# Nanobody substitutions against aminopyrimidine aminohydrolase

Target, aminopyrimidine aminohydrolase: MSFSADLGAKHKDLFESFWAHPFLRGLHDGTLPRECVIHYVGQDHQYLNAFIRCYGLGVARSPDRRWMAWFNEQIRFLLEDEQHPHHVMCEAVGISYDDVRQEDLVPSAQAYVNHMELCARDSLPVLMAGLLPCPWTYIWACTRAMSEDPPANDNPFHGWWAFYATDEVQNLLAEFQRGVDELAERASPSERDRMARAFERSCHHEVRFWEMAWSLESWTPPRGKTMIGTAH

Starting nanobody, numbered sequentially along the chain: EVKLVESGGGLVQPGGSLRLSCAASGSLSSLYTVGWYRQTPGKQRDLVADITIGGDTSYGDSVKGRFTISRDNTKNTVYLQMNSLKPEDTAVYYCYGQSFFGEEYWGQGTQVTVSS

Predicted starting complex, target first:
């Protein structure tokens, strides 16, 4: 079993938690509240800016032009093609993606960005392993849904599911996994352990990103819960 | 759980063609990569061809340009078209699948014999 396949197998419960999250279920059945969509898109826009910067650090750490070219293509994809799911989500709730306000990252999104930046400071193998769960969870979930239980054709979020299940996007995951496996083959036992930890933490961050958007997380501290049998 | 069952093996003359099929009992879409390995007596299984759910293919060096793998998720079937067969292609051909989580599934194999 390849290194990346072993990581996926070890953390299948986190992939299932990602799949089961109410945010993703709301995308699937077309019931996701407008405010959750807006919050998600605003945060994800800023998160993807950090992801692009991490790919830039990948270019700087590349051992040859093959790796540089691969990172360059990933940057182009995020700057150009990855906008389409955001446009679909914004249209579904009657806004324009171009009008989405730039917002500061909220605590959970900031924590994920900080994690990716620490991976980038470690090494190229650790960075790649830390970045892998993002495309993997999305592509896996959308492929599963589109093949086994597709969202209705009139679901306004249908295009979001379809985007991550396209041949191009699915092949991106294969390329990413092969890259991680290549790097793991040359990595020390200590570096492979750090790669595994980075991957696991990113899996947790993926689930928490949904929760952030679902709960409308902010920097404002929550009020204490004091009522028996109720919470606000 | 996925079960893989091969069919289409048999005896063929050199230069001939054969098409292998592999039927999945569960949803083929649960398998990220599907493909074919072959084994001759006393040797390890060698990759013949594989195909990802997105259609990205890989071929063993000895079969490039002669063999074509394809995948039909609606029929839960993967195919191996084998053209310009040579005696050295004689082997047991195994259908293979790997899930998104690295779980491996193997068929029982089908014999392909290329001889006069």
């Amino acid at each position: 079993m390849s290194f990346s396949a072993d990581l996926g197998a070890k953390h299948k419960d986190l992939f299932e938690s990602f799949w089961a999250h109410p945010f993703l279920r709301g995308l699937h059945d077309g019931t996701l509240p407008r405010e959750c969509v807006i919050h998600y898109v605003g945060q994800d826009h800023q998160y993807l800016n950090a992801f692009i910067r991490c790919y830039g650090l990948g270019v700087a750490r590349s051992p040859d032009r093959r790796w540089m070219a691969w990172f360059n293509e990933q940057i182009r994809f995020l700057l150009e093609d990855e906008q389409h799911p955001h446009h679909v989500m914004c249209e579904a709730v009657g806004i324009s993606y171009d009008d989405v306000r730039q917002e500061d990252l909220v605590p959970s999104a900031q924590a994920y960005v900080n994690h990716m930046e620490l991976c980038a400071r470690d090494s190229l193998p650790v960075l790649m392993a830390g970045l892998l769960p993002c495309p993997w969870t999305y592509i896996w979930a959308c492929t599963r849904a589109m093949s086994e239980d597709p969202p209705a054709n009139d679901n306004p979020f249908h295009g979001w599911w379809a985007f991550y299940a396209t041949d191009e996007v699915q092949n991106l995951l294969a390329e990413f996994q092969r890259g991680v496996d290549e790097l793991a083959e040359r990595a020390s036992p200590s570096e492979r352990d750090r790669m595994a930890r980075a991957f696991e933490r990113s899996c947790h961050h993926e689930v928490r990103f949904w929760e952030m958007a679902w709960s409308l997380e902010s920097w404002t501290p929550p009020r204490g819960k004091t009522m028996i049998g109720t919470a606000h | 759980e996925v079960k893989l069952v091969e069919s289409g093996g048999g005896l063929v003359q050199p230069g001939g063609s054969l098409r292998l099929s592999c039927a999945a009992s569960g949803s083929l879409s649960s398998l990220y990569t599907v493909g074919w390995y072959r084994q001759t007596p006393g040797k390890q299984r060698d990759l013949v061809a594989d195909i990802t759910i997105g259609g990205d293919t890989s071929y063993g060096d000895s079969v490039k340009g002669r063999f074509t793998i394809s995948r039909d998720n609606t029929k839960n079937t993967v195919y191996l078209q084998m053209n310009s067969l040579k005696p050295e292609d004689t082997a047991v051909y195994y259908c293979y699948g790997q899930s998104f989580f690295g779980e491996e599934y193997w068929g029982q194999g089908t014999q392909v014999t290329v001889s006069s």

All structures and binding effects here were computed rather than measured, and could be mistaken.

## CDR3 and CDR1 at the target's helices

Consequence of F101Q: weakened binding, as predicted against the starting sequence. In the binder's CDR3, Phe101 had rested against the target's Gly8, Ala9, Lys12, Phe15 and Trp140. The mutant gave no reliable pose, so its contacts were unknown, but a polar amide probably replaced the ring poorly on this largely nonpolar patch.

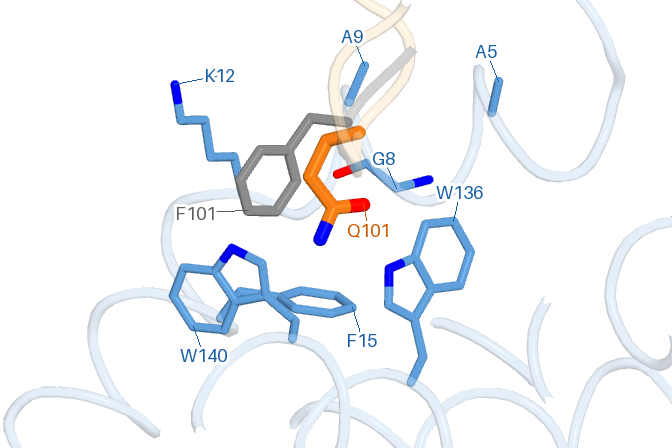
F101Q overlaid on the parent pose near target Lys12, Phe15 and Trp140, with the old side chain gray, the new one orange and target residues blue. Only one of the repeated predictions is pictured each time, with dashes for its possible hydrogen bonds; the text counts only contacts that most of the models share.

One would expect the S30I mutant to bind more weakly than the parent sequence. Ser30, in CDR1, had only grazed the target's Glu148, and the mutant could not be placed with confidence. A branched hydrocarbon may have sat badly beside a carboxylate, though so faint a contact explained little.

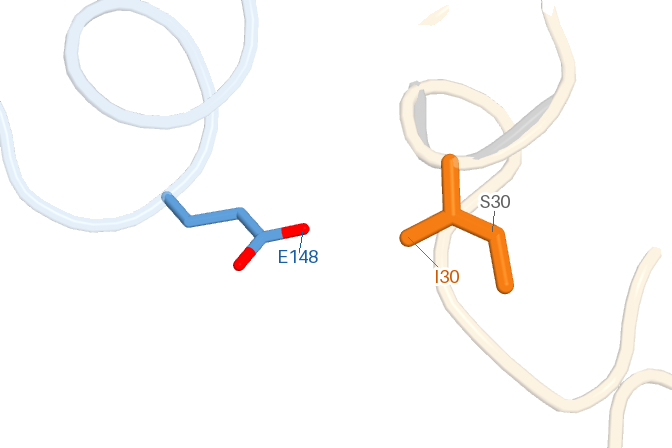
S30I overlaid on the parent pose beside target Glu148.

My read on F101Y: probably a loss in predicted affinity. The substitution kept the CDR3 ring and added only a hydroxyl, yet no dependable pose emerged. The patch around the target's Phe15 and Trp140 may have lacked room or a hydrogen-bond partner for that group.

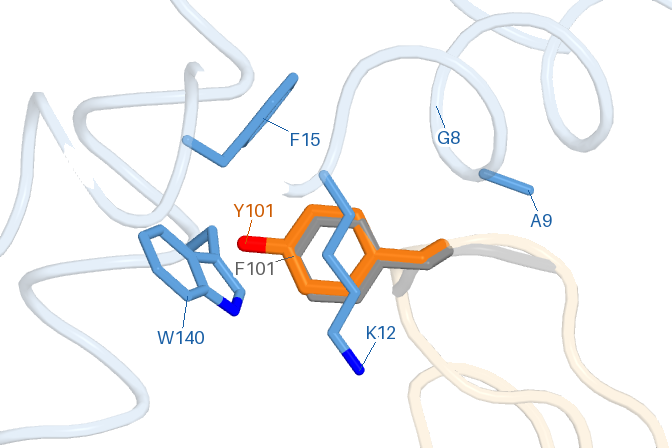
F101Y overlaid on the parent pose among target Gly8, Ala9, Lys12, Phe15 and Trp140.

Consequence of F100Q: preserved binding in the model. Phe100, also in CDR3, had packed against the target's Trp140, Thr143 and Leu173. In a shifted pose, Gln100 lay against the target's Trp136 and hydrogen-bonded to it, while the binder's Phe101 also gained packing there. These contacts may have offset the lost ring. The starting sequence remained the parent.

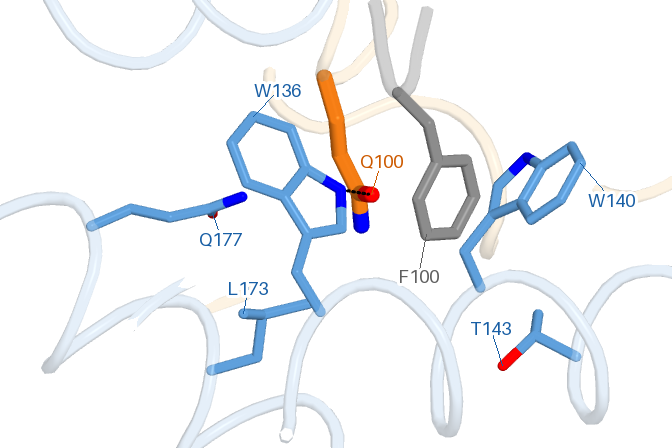
F100Q with target Trp136, Trp140, Thr143 and Leu173.

## CDR2 and CDR1 around the target's Asn171

The G54A mutant would be expected to bind less tightly than the parent sequence. Gly54, in CDR2, had brushed the target's Asp167, Gln170 and Asn171, and alanine left the pose uncertain. Its methyl may have crowded that close approach, or the loop may have needed backbone angles that favor glycine.

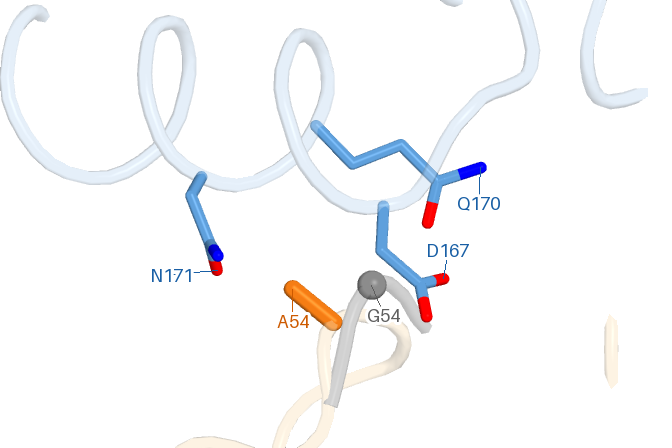
G54A beside target Asp167, Gln170 and Asn171.

My read on Y32L: probably a gain in predicted affinity. Tyr32, in CDR1, had hydrogen-bonded to the backbone of the target's Gln170 and Ala174 and packed against Leu173 and Ala174. Leu32 only skimmed Leu173 and Gln177. Meanwhile, the binder's Asp56 traded its salt bridge with the target's Arg178 for a hydrogen bond to Asn171, and came near the like-charged Glu175. These contacts did not account for the gain, although shedding a hydroxyl that was costly to bury might have helped. Y32L entered the parent sequence.

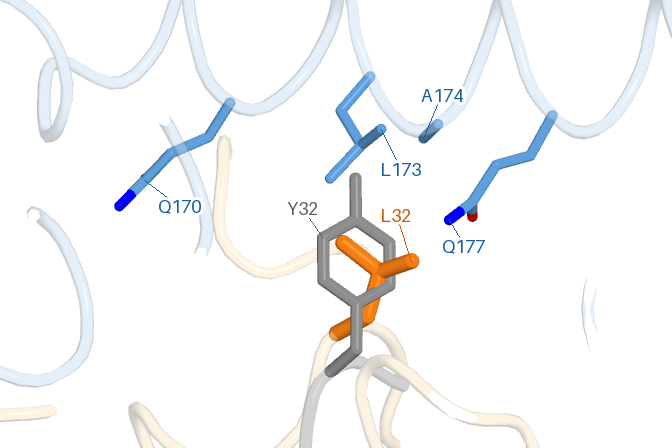
Y32L with target Gln170, Leu173, Ala174 and Gln177.

Consequence of D56R: greatly weakened binding, by prediction. Asp56, in CDR2, had packed against and hydrogen-bonded to the target's Asn171, close to Glu175. Reversing the charge could in principle have relieved repulsion from Glu175, but no trustworthy pose resulted. Arginine may have been too long to keep the contact with Asn171.

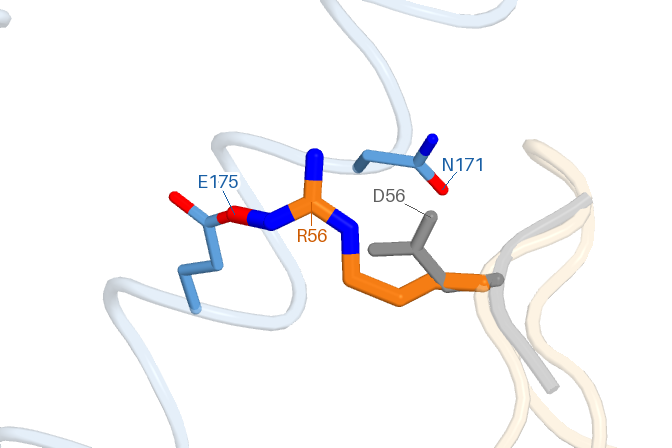
D56R near target Asn171 and Glu175.

## The CDR3 side of the interface

One would expect the F101N mutant to bind far more weakly than the parent sequence. With Leu32 in place, Phe101 had been lying against the target's Gly8, Lys12, Phe15, Trp136 and Trp140. The mutant had no convincing pose. Asparagine, polar like glutamine and shorter still, presumably could not cover this aromatic surface.

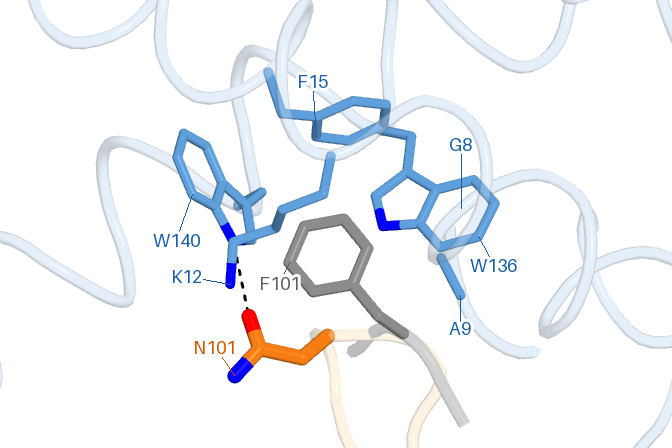
F101N among target Gly8, Lys12, Phe15, Trp136 and Trp140.

My read on F101Y in the Leu32 background: probably a large loss in predicted affinity. Phenylalanine's packing against the same target residues again gave way to an unresolved pose. Seeing this in both backgrounds suggested that aromatic character was not enough, and that the ring's tip needed to stay nonpolar or compact.

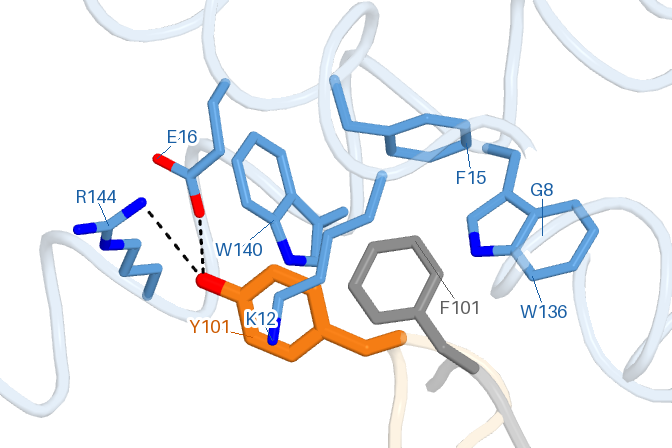
F101Y with target Lys12, Phe15, Glu16, Trp136, Trp140 and Arg144.

Consequence of F100W: strengthened binding in the model. Phe100 had packed against the target's Trp140, Thr143 and Leu173, with a backbone hydrogen bond to Trp136. Trp100 lacked that bond but kept the packing and extended it to Trp136 and Ile139. Elsewhere, the binder's Asp56 lost both its hydrogen bond to the target's Asn171 and its unfavorable closeness to Glu175. The broader indole probably covered more of the hydrophobic surface. F100W joined Y32L in the parent sequence.

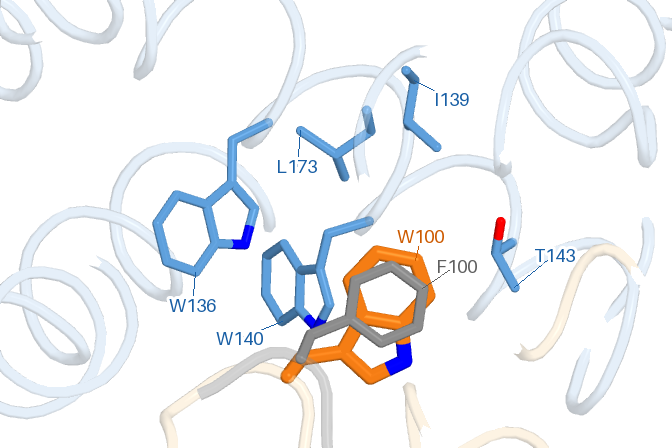
F100W against target Trp136, Ile139, Trp140, Thr143 and Leu173.

The E104M mutant would be expected to bind about as tightly as the parent sequence. Glu104, in CDR3, had made only glancing contact with Met1, in a loop at the start of the target, and Met104 made no lasting contact. The position appeared too peripheral for this change to matter, and Glu104 was retained.

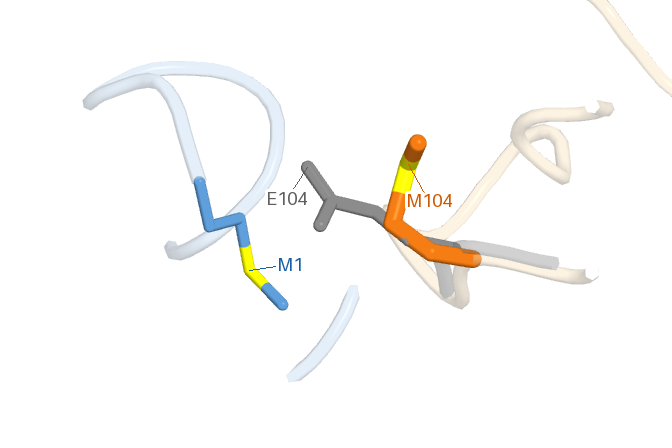
E104M near target Met1.

## The target's helix from Asp167 to Arg178

My read on G54P: probably a steep drop in predicted affinity. In the parent sequence, the backbone of Gly54 had formed a hydrogen bond with the target's Asn171. The mutant found no secure placement. Proline restricts the backbone and lacks an amide hydrogen, so it may have distorted CDR2 or broken that bond. Together with G54A, this suggested little tolerance for a side chain here.

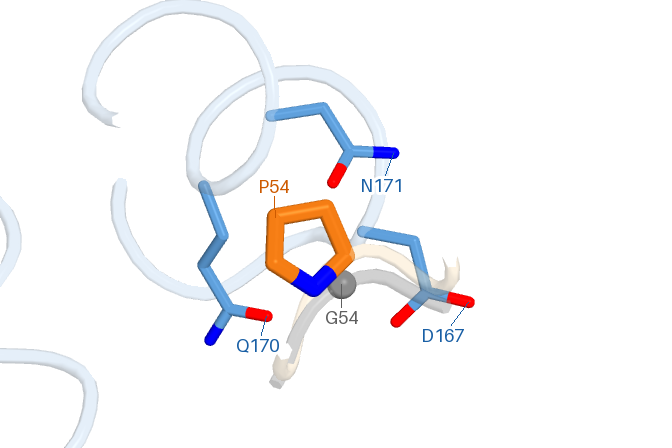
G54P overlaid on the parent pose beside target Asp167, Gln170 and Asn171.

Consequence of L32F: greatly strengthened binding, by prediction. Leu32 had scarcely reached the target's Gln177, whereas Phe32 settled against Ala174. The binder's Ile53 also gained packing against the target's Thr143. A flat ring probably suited the helix surface left open by alanine's small side chain. Since leucine had itself been favored over tyrosine, the site seemed to prefer a wholly nonpolar residue, ideally an aromatic one. Phe32 was carried forward with Trp100.

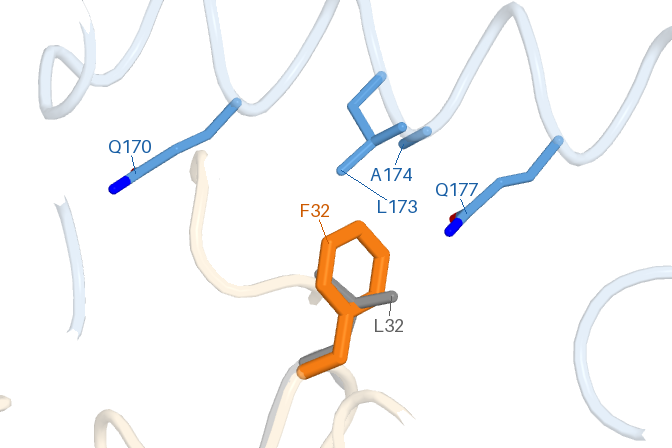
L32F with target Gln170, Leu173, Ala174 and Gln177.

## Side chains of CDR3 and CDR2

One would expect the F101A mutant to bind much more weakly than the parent sequence. Phe101 had spanned the target's Gly8, Ala9, Lys12, Phe15 and Trp140, and trimming it to a methyl left no credible pose. Alanine added no polar group, so the loss suggested that the ring's bulk mattered as well as its hydrophobicity.

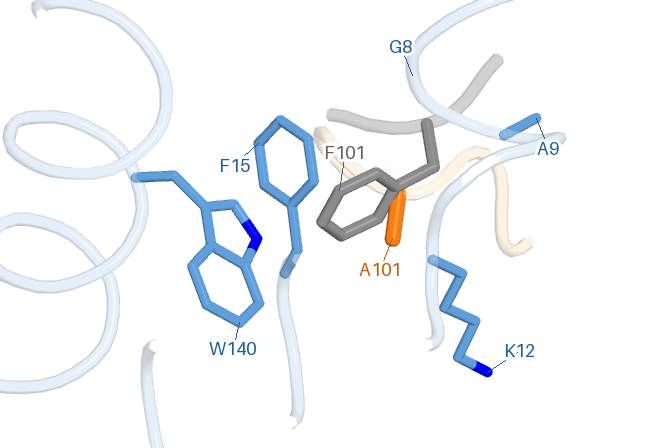
F101A among target Gly8, Ala9, Lys12, Phe15 and Trp140.

My read on D56R in the Phe32 and Trp100 background: probably a loss in predicted affinity. Asp56 had rested against the target's Asn171. Arg56 instead packed against Glu175 and formed a salt bridge with it, but also approached the target's positively charged Arg178. That repulsion and the lost Asn171 contact may have outweighed the new ion pair. Asp56 stayed.

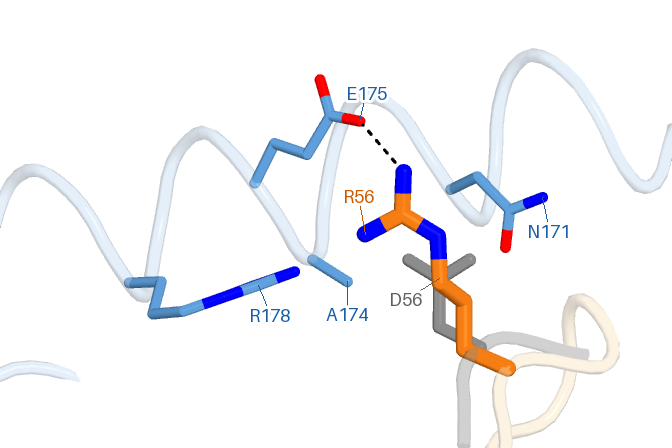
D56R with target Asn171, Ala174, Glu175 and Arg178.

Consequence of I53S: sharply weakened binding in the model. Ile53, in CDR2, had packed against the target's Thr143 and Gln170. Ser53 hydrogen-bonded to Gln170 but gave up the packing on both. The polar bond apparently could not replace a branched hydrocarbon fitted between these helical residues.

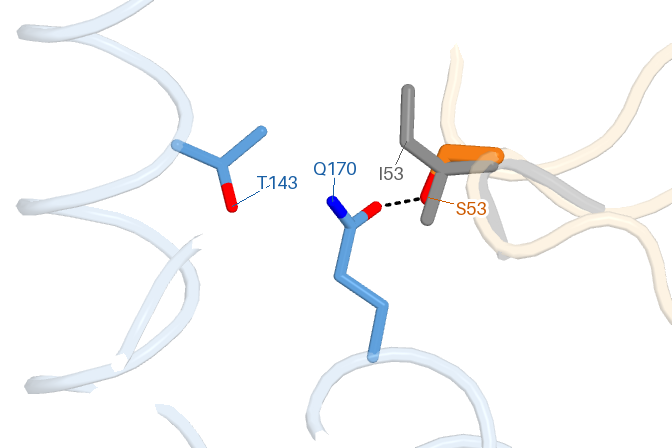
I53S beside target Thr143 and Gln170.

## The resulting interface

The best design overall differed from the start by Y32F+F100W. It was predicted to bind far better than the starting nanobody, although confidence in its modelled interface was only moderate.

Its sequence: EVKLVESGGGLVQPGGSLRLSCAASGSLSSLFTVGWYRQTPGKQRDLVADITIGGDTSYGDSVKGRFTISRDNTKNTVYLQMNSLKPEDTAVYYCYGQSWFGEEYWGQGTQVTVSS

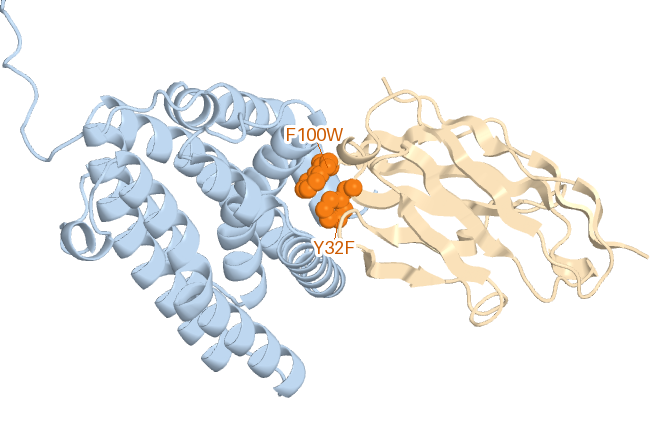
The whole final complex, with the target pale blue, the binder pale orange and side chains that differ from the start shown as orange spheres.

For this target, the predictions favored nonpolar packing against helical surfaces. Binder position 101 needed phenylalanine against the target's Gly8, Ala9, Lys12, Phe15 and Trp140, and neither tyrosine, glutamine, asparagine nor alanine could stand in. Position 100 was more forgiving but did best with tryptophan against the target's Ile139, Trp140, Thr143 and Leu173. Position 32 favored phenylalanine over the target's Ala174, and position 53 favored isoleucine against its Thr143 and Gln170.

Around that core, the models preferred the binder's Gly54 and Asp56 beside the target's Asn171, while position 104 tolerated methionine without benefit. Binder Ser27 lay against target Glu148, Ser29 hydrogen-bonded to target Ser147, and Glu103 formed a salt bridge with target Lys12, but none of these binder residues was varied.

The predictions argued against alanine or proline at binder position 54, arginine at 56 and isoleucine at 30. They also argued against giving up nonpolar packing for a hydrogen bond, a trade that broke even at position 100 and was very costly at 53.